# Side-chain changes in a minibinder against ribosome-binding factor A

The target was ribosome-binding factor A from Clostridia, possibly a single domain of it. Its binding site spanned helices, strands and loops, and mixed hydrophobic side chains with charged ones.

Target sequence: MKEKREKRLEKEFRKNIYELLTSKIKNPYITEMFAITAVTVTSDLETADVYVSVFSGSEEAKQRTFEAIASSAGEVRTLLSREMRIRTVPKLNFKKDESFAYGAKIDKIIDGFTYGEHNDDN

Starting binder, 87 residues: SKLIKKAEKLFKEVVKLAKKEPKSPEAMKAVRELKKNFKEVVKTDPGYIEALKEFVSLAKKIKNPKVKRFLFEVIQLLANIAQIYAQ

This is the structural model for those sequences.
Amino acid sequence: MKEKREKRLEKEFRKNIYELLTSKIKNPYITEMFAITAVTVTSDLETADVYVSVFSGSEEAKQRTFEAIASSAGEVRTLLSREMRIRTVPKLNFKKDESFAYGAKIDKIIDGFTYGEHNDDN
Amino acid sequence: SKLIKKAEKLFKEVVKLAKKEPKSPEAMKAVRELKKNFKEVVKTDPGYIEALKEFVSLAKKIKNPKVKRFLFEVIQLLANIAQIYAQ
Repeated sequence: MKEKREKRLEKEFRKNIYELLTSKIKNPYITEMFAITAVTVTSDLETADVYVSVFSGSEEAKQRTFEAIASSAGEVRTLLSREMRIRTVPKLNFKKDESFAYGAKIDKIIDGFTYGEHNDDN
Repeated sequence: SKLIKKAEKLFKEVVKLAKKEPKSPEAMKAVRELKKNFKEVVKTDPGYIEALKEFVSLAKKIKNPKVKRFLFEVIQLLANIAQIYAQ
């Protein structure tokens, strides 16, 4: 079971990685819309799995966008260290998230906004 | 607010285009506009939660499974934006 500090760190990585990929990384092959759906950090904090879901009508463009995101891992890691003011950022492993949220799963995500958003004190 | 009303209008446009052909260039362009608008909604208006609930309600009414799946993919994209930018 992950500690509260690790879960908070994963949430911060998710936000900052998305911001960097959409505003700072200048890779022309990132052409399709995407989401960072999860970040999981290993218990030793050496690596982080960053799950990406690419939204596109073209499988070729999906793959190209994912590969461009993944190839940016080093640059993202460097910028992430600066943005979060931490000396050691885990190595980023970008992974495809091809799962699909449907009906009840989306309802649960939306319910989480109502009940979980204010828990900043931990 | 004006941004939420725009988001609702844009989502209905996405529904209309998806009914013709999910993932068409026109539908994808509309999703891109909705995404841009919804990011601003999330940053400025707590009503984004009710907007998401309305979008789910509209998608649940769709009978065509390919159209329905496409609309839930769009809603998931918007929900992920909200998870990042809310507060």

All structures and outcomes were computed from models of the interface, not measured. Each mutant was built on and compared with the template, meaning the best design up to that point.

1. With M28F and E73W applied, predicted binding was greatly reduced. Binder Phe28 kept methionine's contacts with target Phe55 and Ser56 and added Gly57. Binder Trp73 gained a hydrogen bond to target Ser53 but lost glutamate's contact with Phe100, and binder Val74 left target Phe55. Two larger rings may have crowded this patch, although neither change was tested alone. Both were dropped.

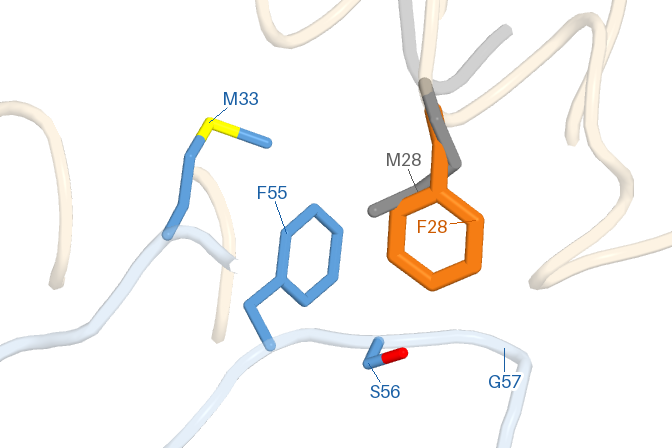
M28F beside target Met33, Phe55, Ser56 and Gly57, with the old side chain gray, the new one orange and target residues blue. These views use one predicted model apiece and draw its polar contacts as dashes; a bond that most other predictions lack is treated as absent in the text.

2. The R69Y and A82F mutant was predicted to have lower affinity. Both positions, in binder helix 4, kept their partners, target Phe100 and Phe113 respectively, but binder Glu73 and Tyr48 lost contact with those same residues. The new rings may have displaced useful neighbors. The starting design remained the template.

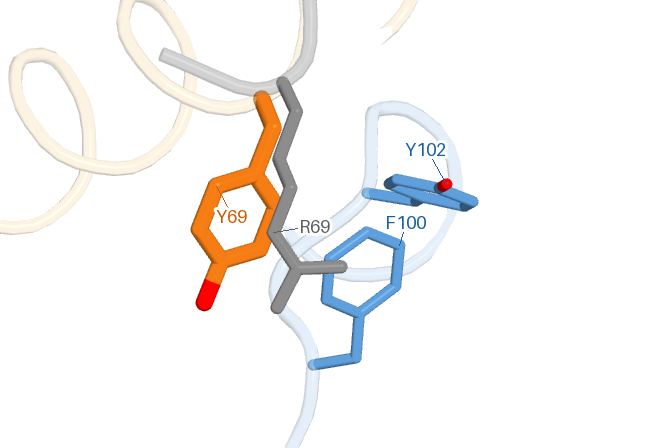
R69Y shown with target Phe100 and Tyr102.

3. The computed outcome of K23F was an improvement in binding. In a binder loop, Lys23 had touched target Gly57 while lying near the like-charged target Lys62. Phenylalanine lay against target Phe55, Ser56 and Gly57, so the gain probably came from broader packing, relief of repulsion, or both. This mutant became the template.

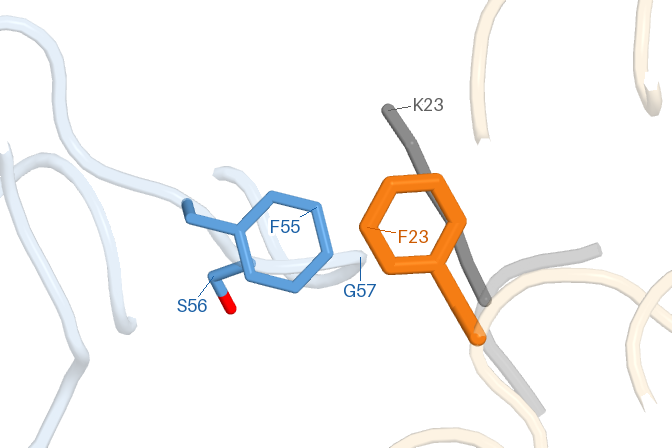
K23F shown with target Phe55, Ser56 and Gly57.

4. Y85D made predicted binding much weaker. Tyr85, near the end of binder helix 4, had rested against target Glu19. Aspartate removed that packing and set one negative charge beside another, which likely explained the loss. Binder Ile81 also parted from target Tyr18. Tyrosine was retained.

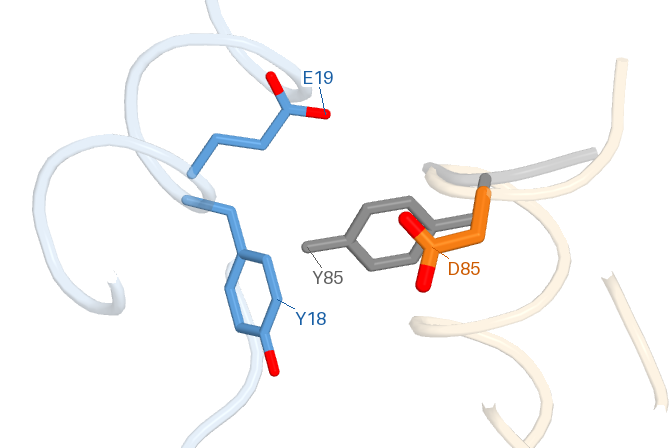
Y85D shown with target Tyr18 and Glu19.

5. V56N produced tighter binding in the model. Valine, in binder helix 3, had only packed against target Ile106. Asparagine preserved that contact and formed hydrogen bonds to the target's Gly103 backbone and Asp107. Its amide, which can both donate and accept hydrogen bonds, apparently suited this polar edge of a hydrophobic patch. V56N joined K23F in the template.

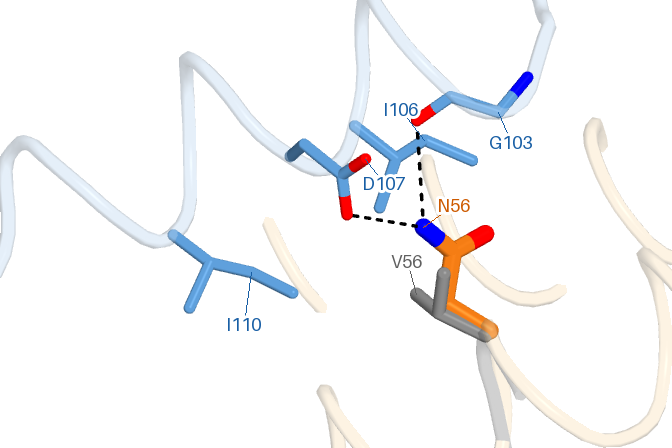
V56N shown with target Gly103, Ile106, Asp107 and Ile110.

6. The modelled grip of the N56T mutant on the target loosened. Threonine still touched target Ile106 but made neither of asparagine's hydrogen bonds. Short and branched like the earlier valine, it suggested that polarity was not enough without suitable reach and geometry. The template kept asparagine.

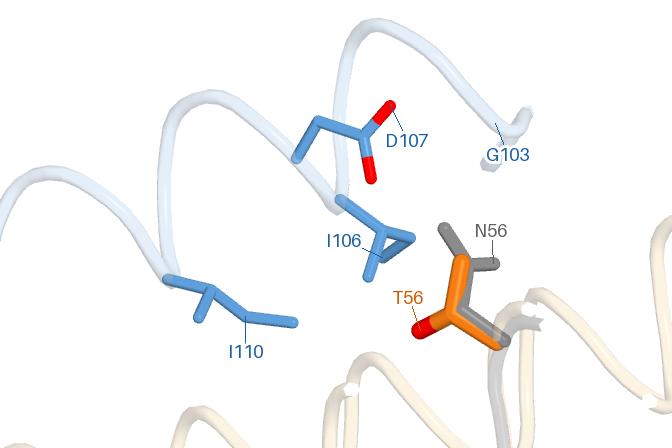
N56T shown with target Gly103, Ile106, Asp107 and Ile110.

7. With K35F applied, predicted binding was essentially maintained. Lysine and phenylalanine both lay against target Met33 from binder helix 2. The ring seemingly offered little beyond what lysine's hydrocarbon stem already supplied, and the change was not adopted.

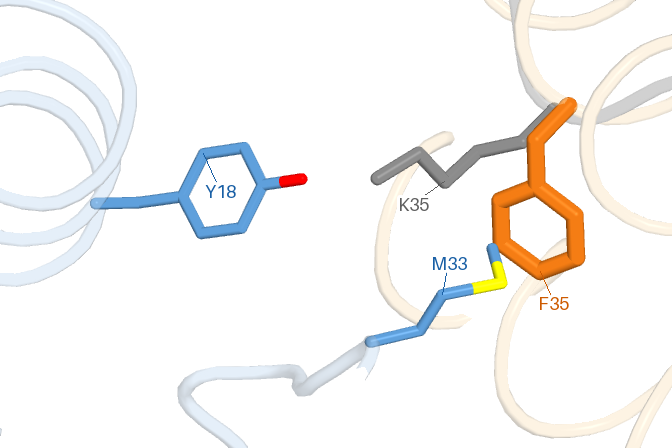
K35F shown with target Tyr18 and Met33.

8. I75W was computed to be an affinity-reducing change. Isoleucine in binder helix 4 had contacted target Ile106, and tryptophan reached Ile109 and Ile110 as well. However, binder Asn56 lost both hydrogen bonds, and binder Leu52 separated from target Ile110. The bulky indole probably cost its neighbors more than it contributed, and isoleucine stayed.

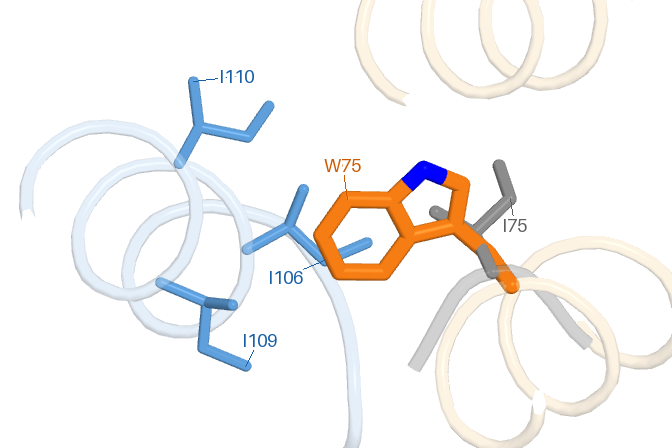
I75W shown with target Ile106, Ile109 and Ile110.

9. The predicted outcome of R32V with F72R was a loss in binding. Val32, in binder helix 2, still touched target Met33 but lacked arginine's hydrogen bond to the target Thr31 backbone. In binder helix 4, Arg72 gained a salt bridge to target Asp107 and a hydrogen bond to the Gly103 backbone, while giving up phenylalanine's packing against target Ala101 and Tyr102. Binder Asn56 lost its own bond to that backbone, suggesting competition for a shared partner. The two changes were not separated, and neither was kept.

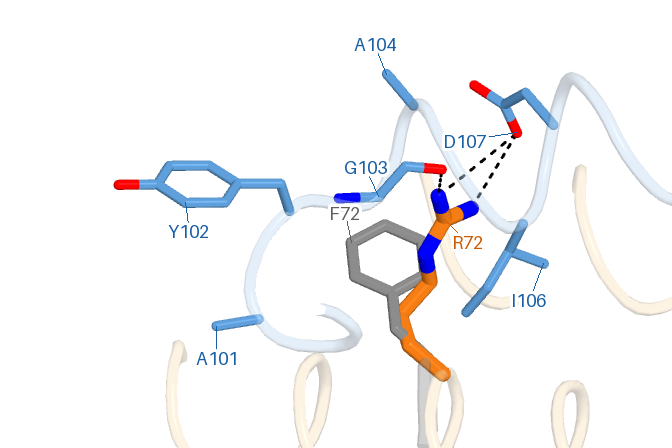
F72R shown with target Ala101, Tyr102, Gly103, Ile106 and Asp107.

10. E50K and F72Y together made predicted binding little different. Position 50, in binder helix 3, had no consistent contact with the target with either charge. Binder Tyr72 reproduced phenylalanine's contacts with target Ala101, Tyr102, Gly103 and Ile106, suggesting that either ring fitted there. The template was unchanged.

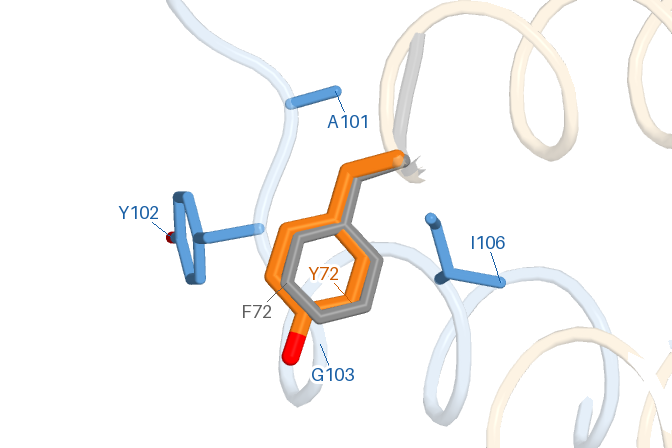
F72Y shown with target Ala101, Tyr102, Gly103 and Ile106.

11. M28I with I75F produced far weaker computed binding. The binder shifted on the target: its residue 28 moved from target Phe55 to Phe113, and its residue 75 from target Ile106 to Tyr18, Met33 and Ala35. Binder helix 3 lost contacts with target Gly103 and Ile110. A poorly accommodated ring at position 75 would agree with the I75W result, but M28I could also have contributed. Both were discarded.

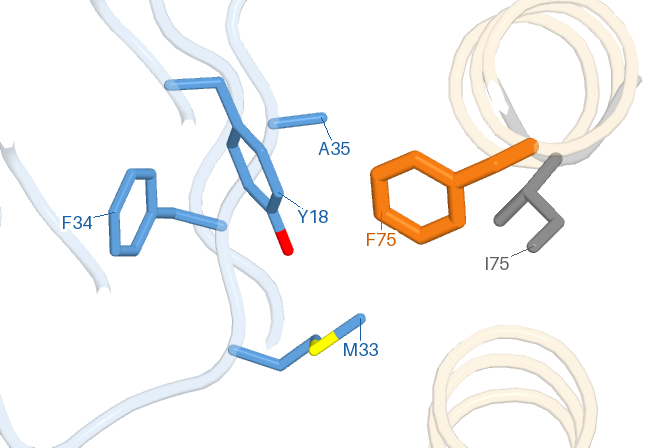
I75F shown with target Tyr18, Met33, Phe34 and Ala35, with the old binder laid onto the new pose.

12. The predicted grip of the Y48R mutant neither tightened nor loosened appreciably. Tyr48, in binder helix 3, had packed against target Phe113, whereas arginine formed a salt bridge with target Glu117. One interaction appeared to compensate for the other, and the template kept tyrosine.

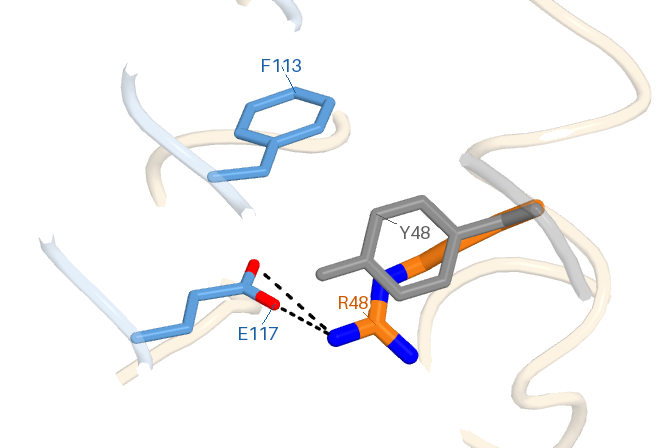
Y48R shown with target Phe113 and Glu117.

13. With R32H applied, binding was expected to be maintained. Histidine preserved the contact with target Met33 and lost the hydrogen bond to the target Thr31 backbone, so that bond seemed dispensable. This hinted, without proving it, that F72R had been the costlier change in mutant 9. Binder Arg32 stayed.

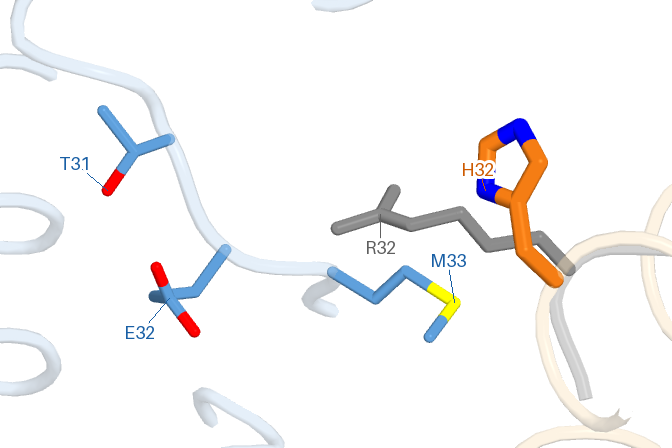
R32H shown with target Thr31, Glu32 and Met33.

14. The combination of Q76F and I81L was affinity-enhancing in the model. In binder helix 4, Gln76 had touched target Ala101 and Ile106 and hydrogen-bonded to Lys105; phenylalanine instead packed against target Thr37, Ala101, Lys105 and Ile109. Binder Leu81 reached target Tyr18, whereas the template's isoleucine had made no lasting contact. Binder Leu77 and Ala79 also gained packing. A more continuous hydrophobic face was a plausible cause, though neither change could be credited alone. Both entered the template.

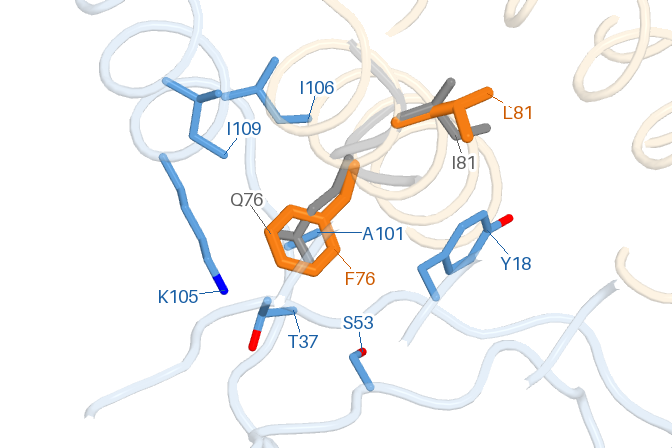
Q76F and I81L shown with target Tyr18, Thr37, Ala101, Lys105 and Ile109.

15. F76E made no appreciable difference to predicted binding. Glutamate gave up the ring's contacts with target Thr37 and Ile109, but it touched target Ala101, Lys105 and Ile106 and formed a salt bridge with that lysine. Charge pairing apparently offset the lost packing, so an aromatic ring did not seem essential. Phenylalanine remained in the template.

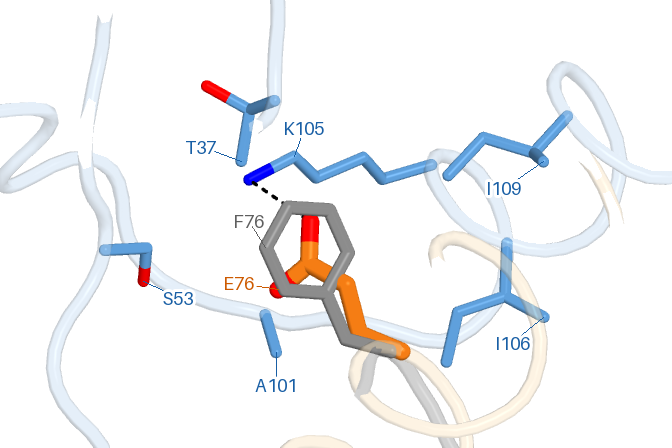
F76E shown with target Thr37, Ala101, Lys105, Ile106 and Ile109.

16. I49V left computed binding essentially unaltered. Both side chains met target Phe113 from binder helix 3, suggesting that isoleucine's extra carbon added little. The change was not carried forward.

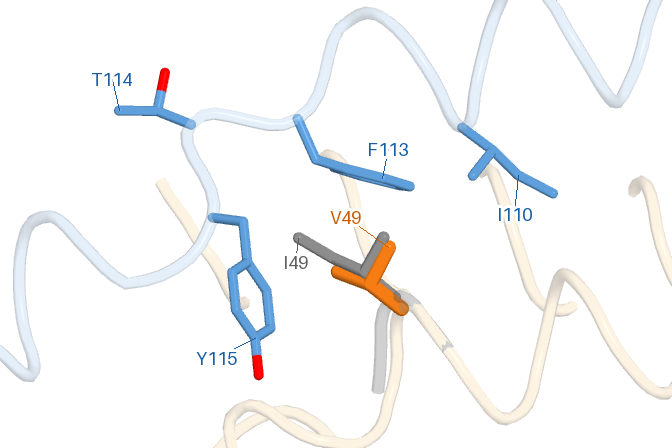
I49V shown with target Ile110, Phe113, Thr114 and Tyr115.

17. The modelled grip of the K35I mutant stayed about the same. In this template, binder Lys35 hydrogen-bonded to target Tyr18 and packed against Met33. Isoleucine lost the bond and only grazed the methionine. The contacts did not explain why this cost so little, and lysine was retained.

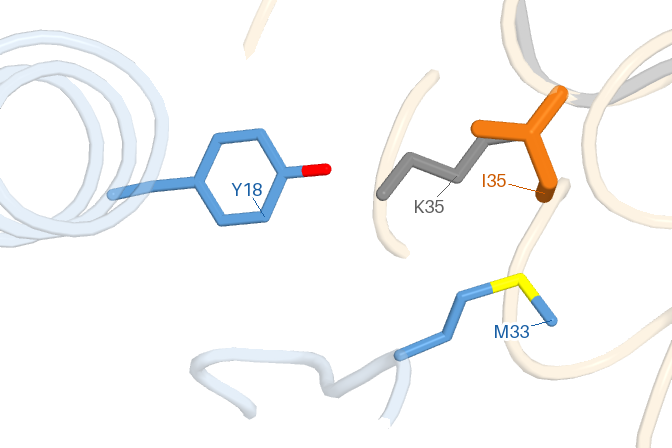
K35I shown with target Tyr18 and Met33.

18. With I75V applied, predicted binding was maintained. Valine still touched target Ile106, which binder Phe76 now contacted too. Unlike the aromatic replacements, a smaller branched side chain seemed to fit with little disturbance to its neighbors. The template kept isoleucine.

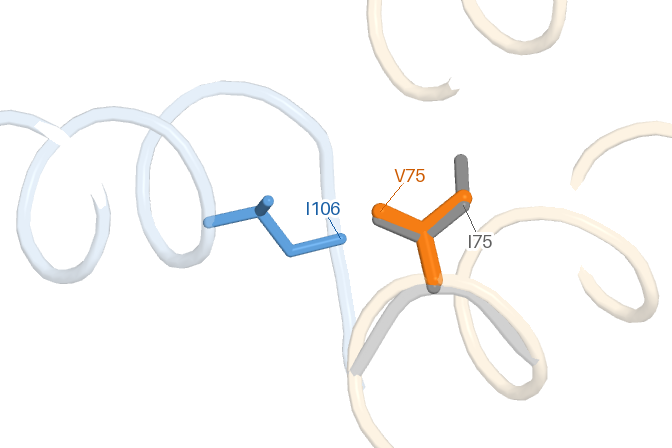
I75V shown with target Ile106.

The best design overall was mutant 14, which carried K23F, V56N, Q76F and I81L. It was predicted to bind far better than the starting design, and its interface was modelled with confidence.

Final binder: SKLIKKAEKLFKEVVKLAKKEPFSPEAMKAVRELKKNFKEVVKTDPGYIEALKEFNSLAKKIKNPKVKRFLFEVIFLLANLAQIYAQ

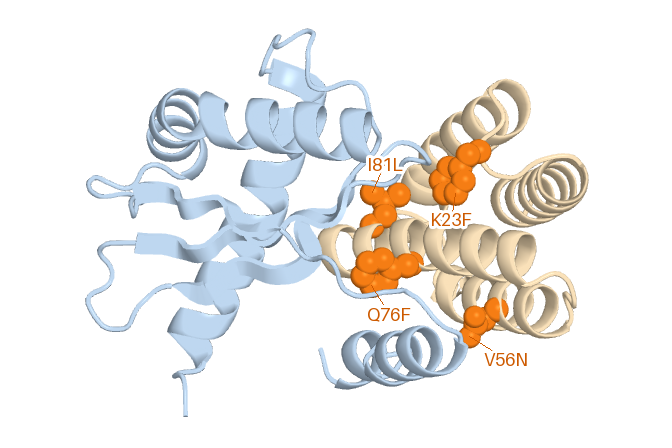
The whole final complex, with the target pale blue, the binder pale orange and side chains that differ from the start as orange spheres.

Taken together, the predictions favored a binder that covered three areas of the target. At the target's Phe55 loop, they preferred phenylalanine to lysine at binder position 23, alongside packing from binder Met28, Val31, Phe70 and Val74. Along the target's Ala101 to Phe113 stretch, they favored a hydrogen-bonding asparagine at binder position 56, an aromatic ring at 72 and a compact aliphatic residue at 75, with either phenylalanine or glutamate at 76. Near target Tyr18 and Glu19, they favored tyrosine at binder position 85 and leucine at 81, the latter introduced only together with Q76F. Binder positions 32, 35, 48, 49 and 50 each tolerated substitution without a gain.

The predictions disfavored an acidic side chain facing target Glu19, short branched residues at binder position 56 and large rings at 75. Paired aromatic changes at 28 and 73 or at 69 and 82 also fared poorly, as did the pair that placed arginine at 72. In these models, new contacts generally did not help when they came at the expense of established ones, particularly the hydrogen bonds of binder Asn56.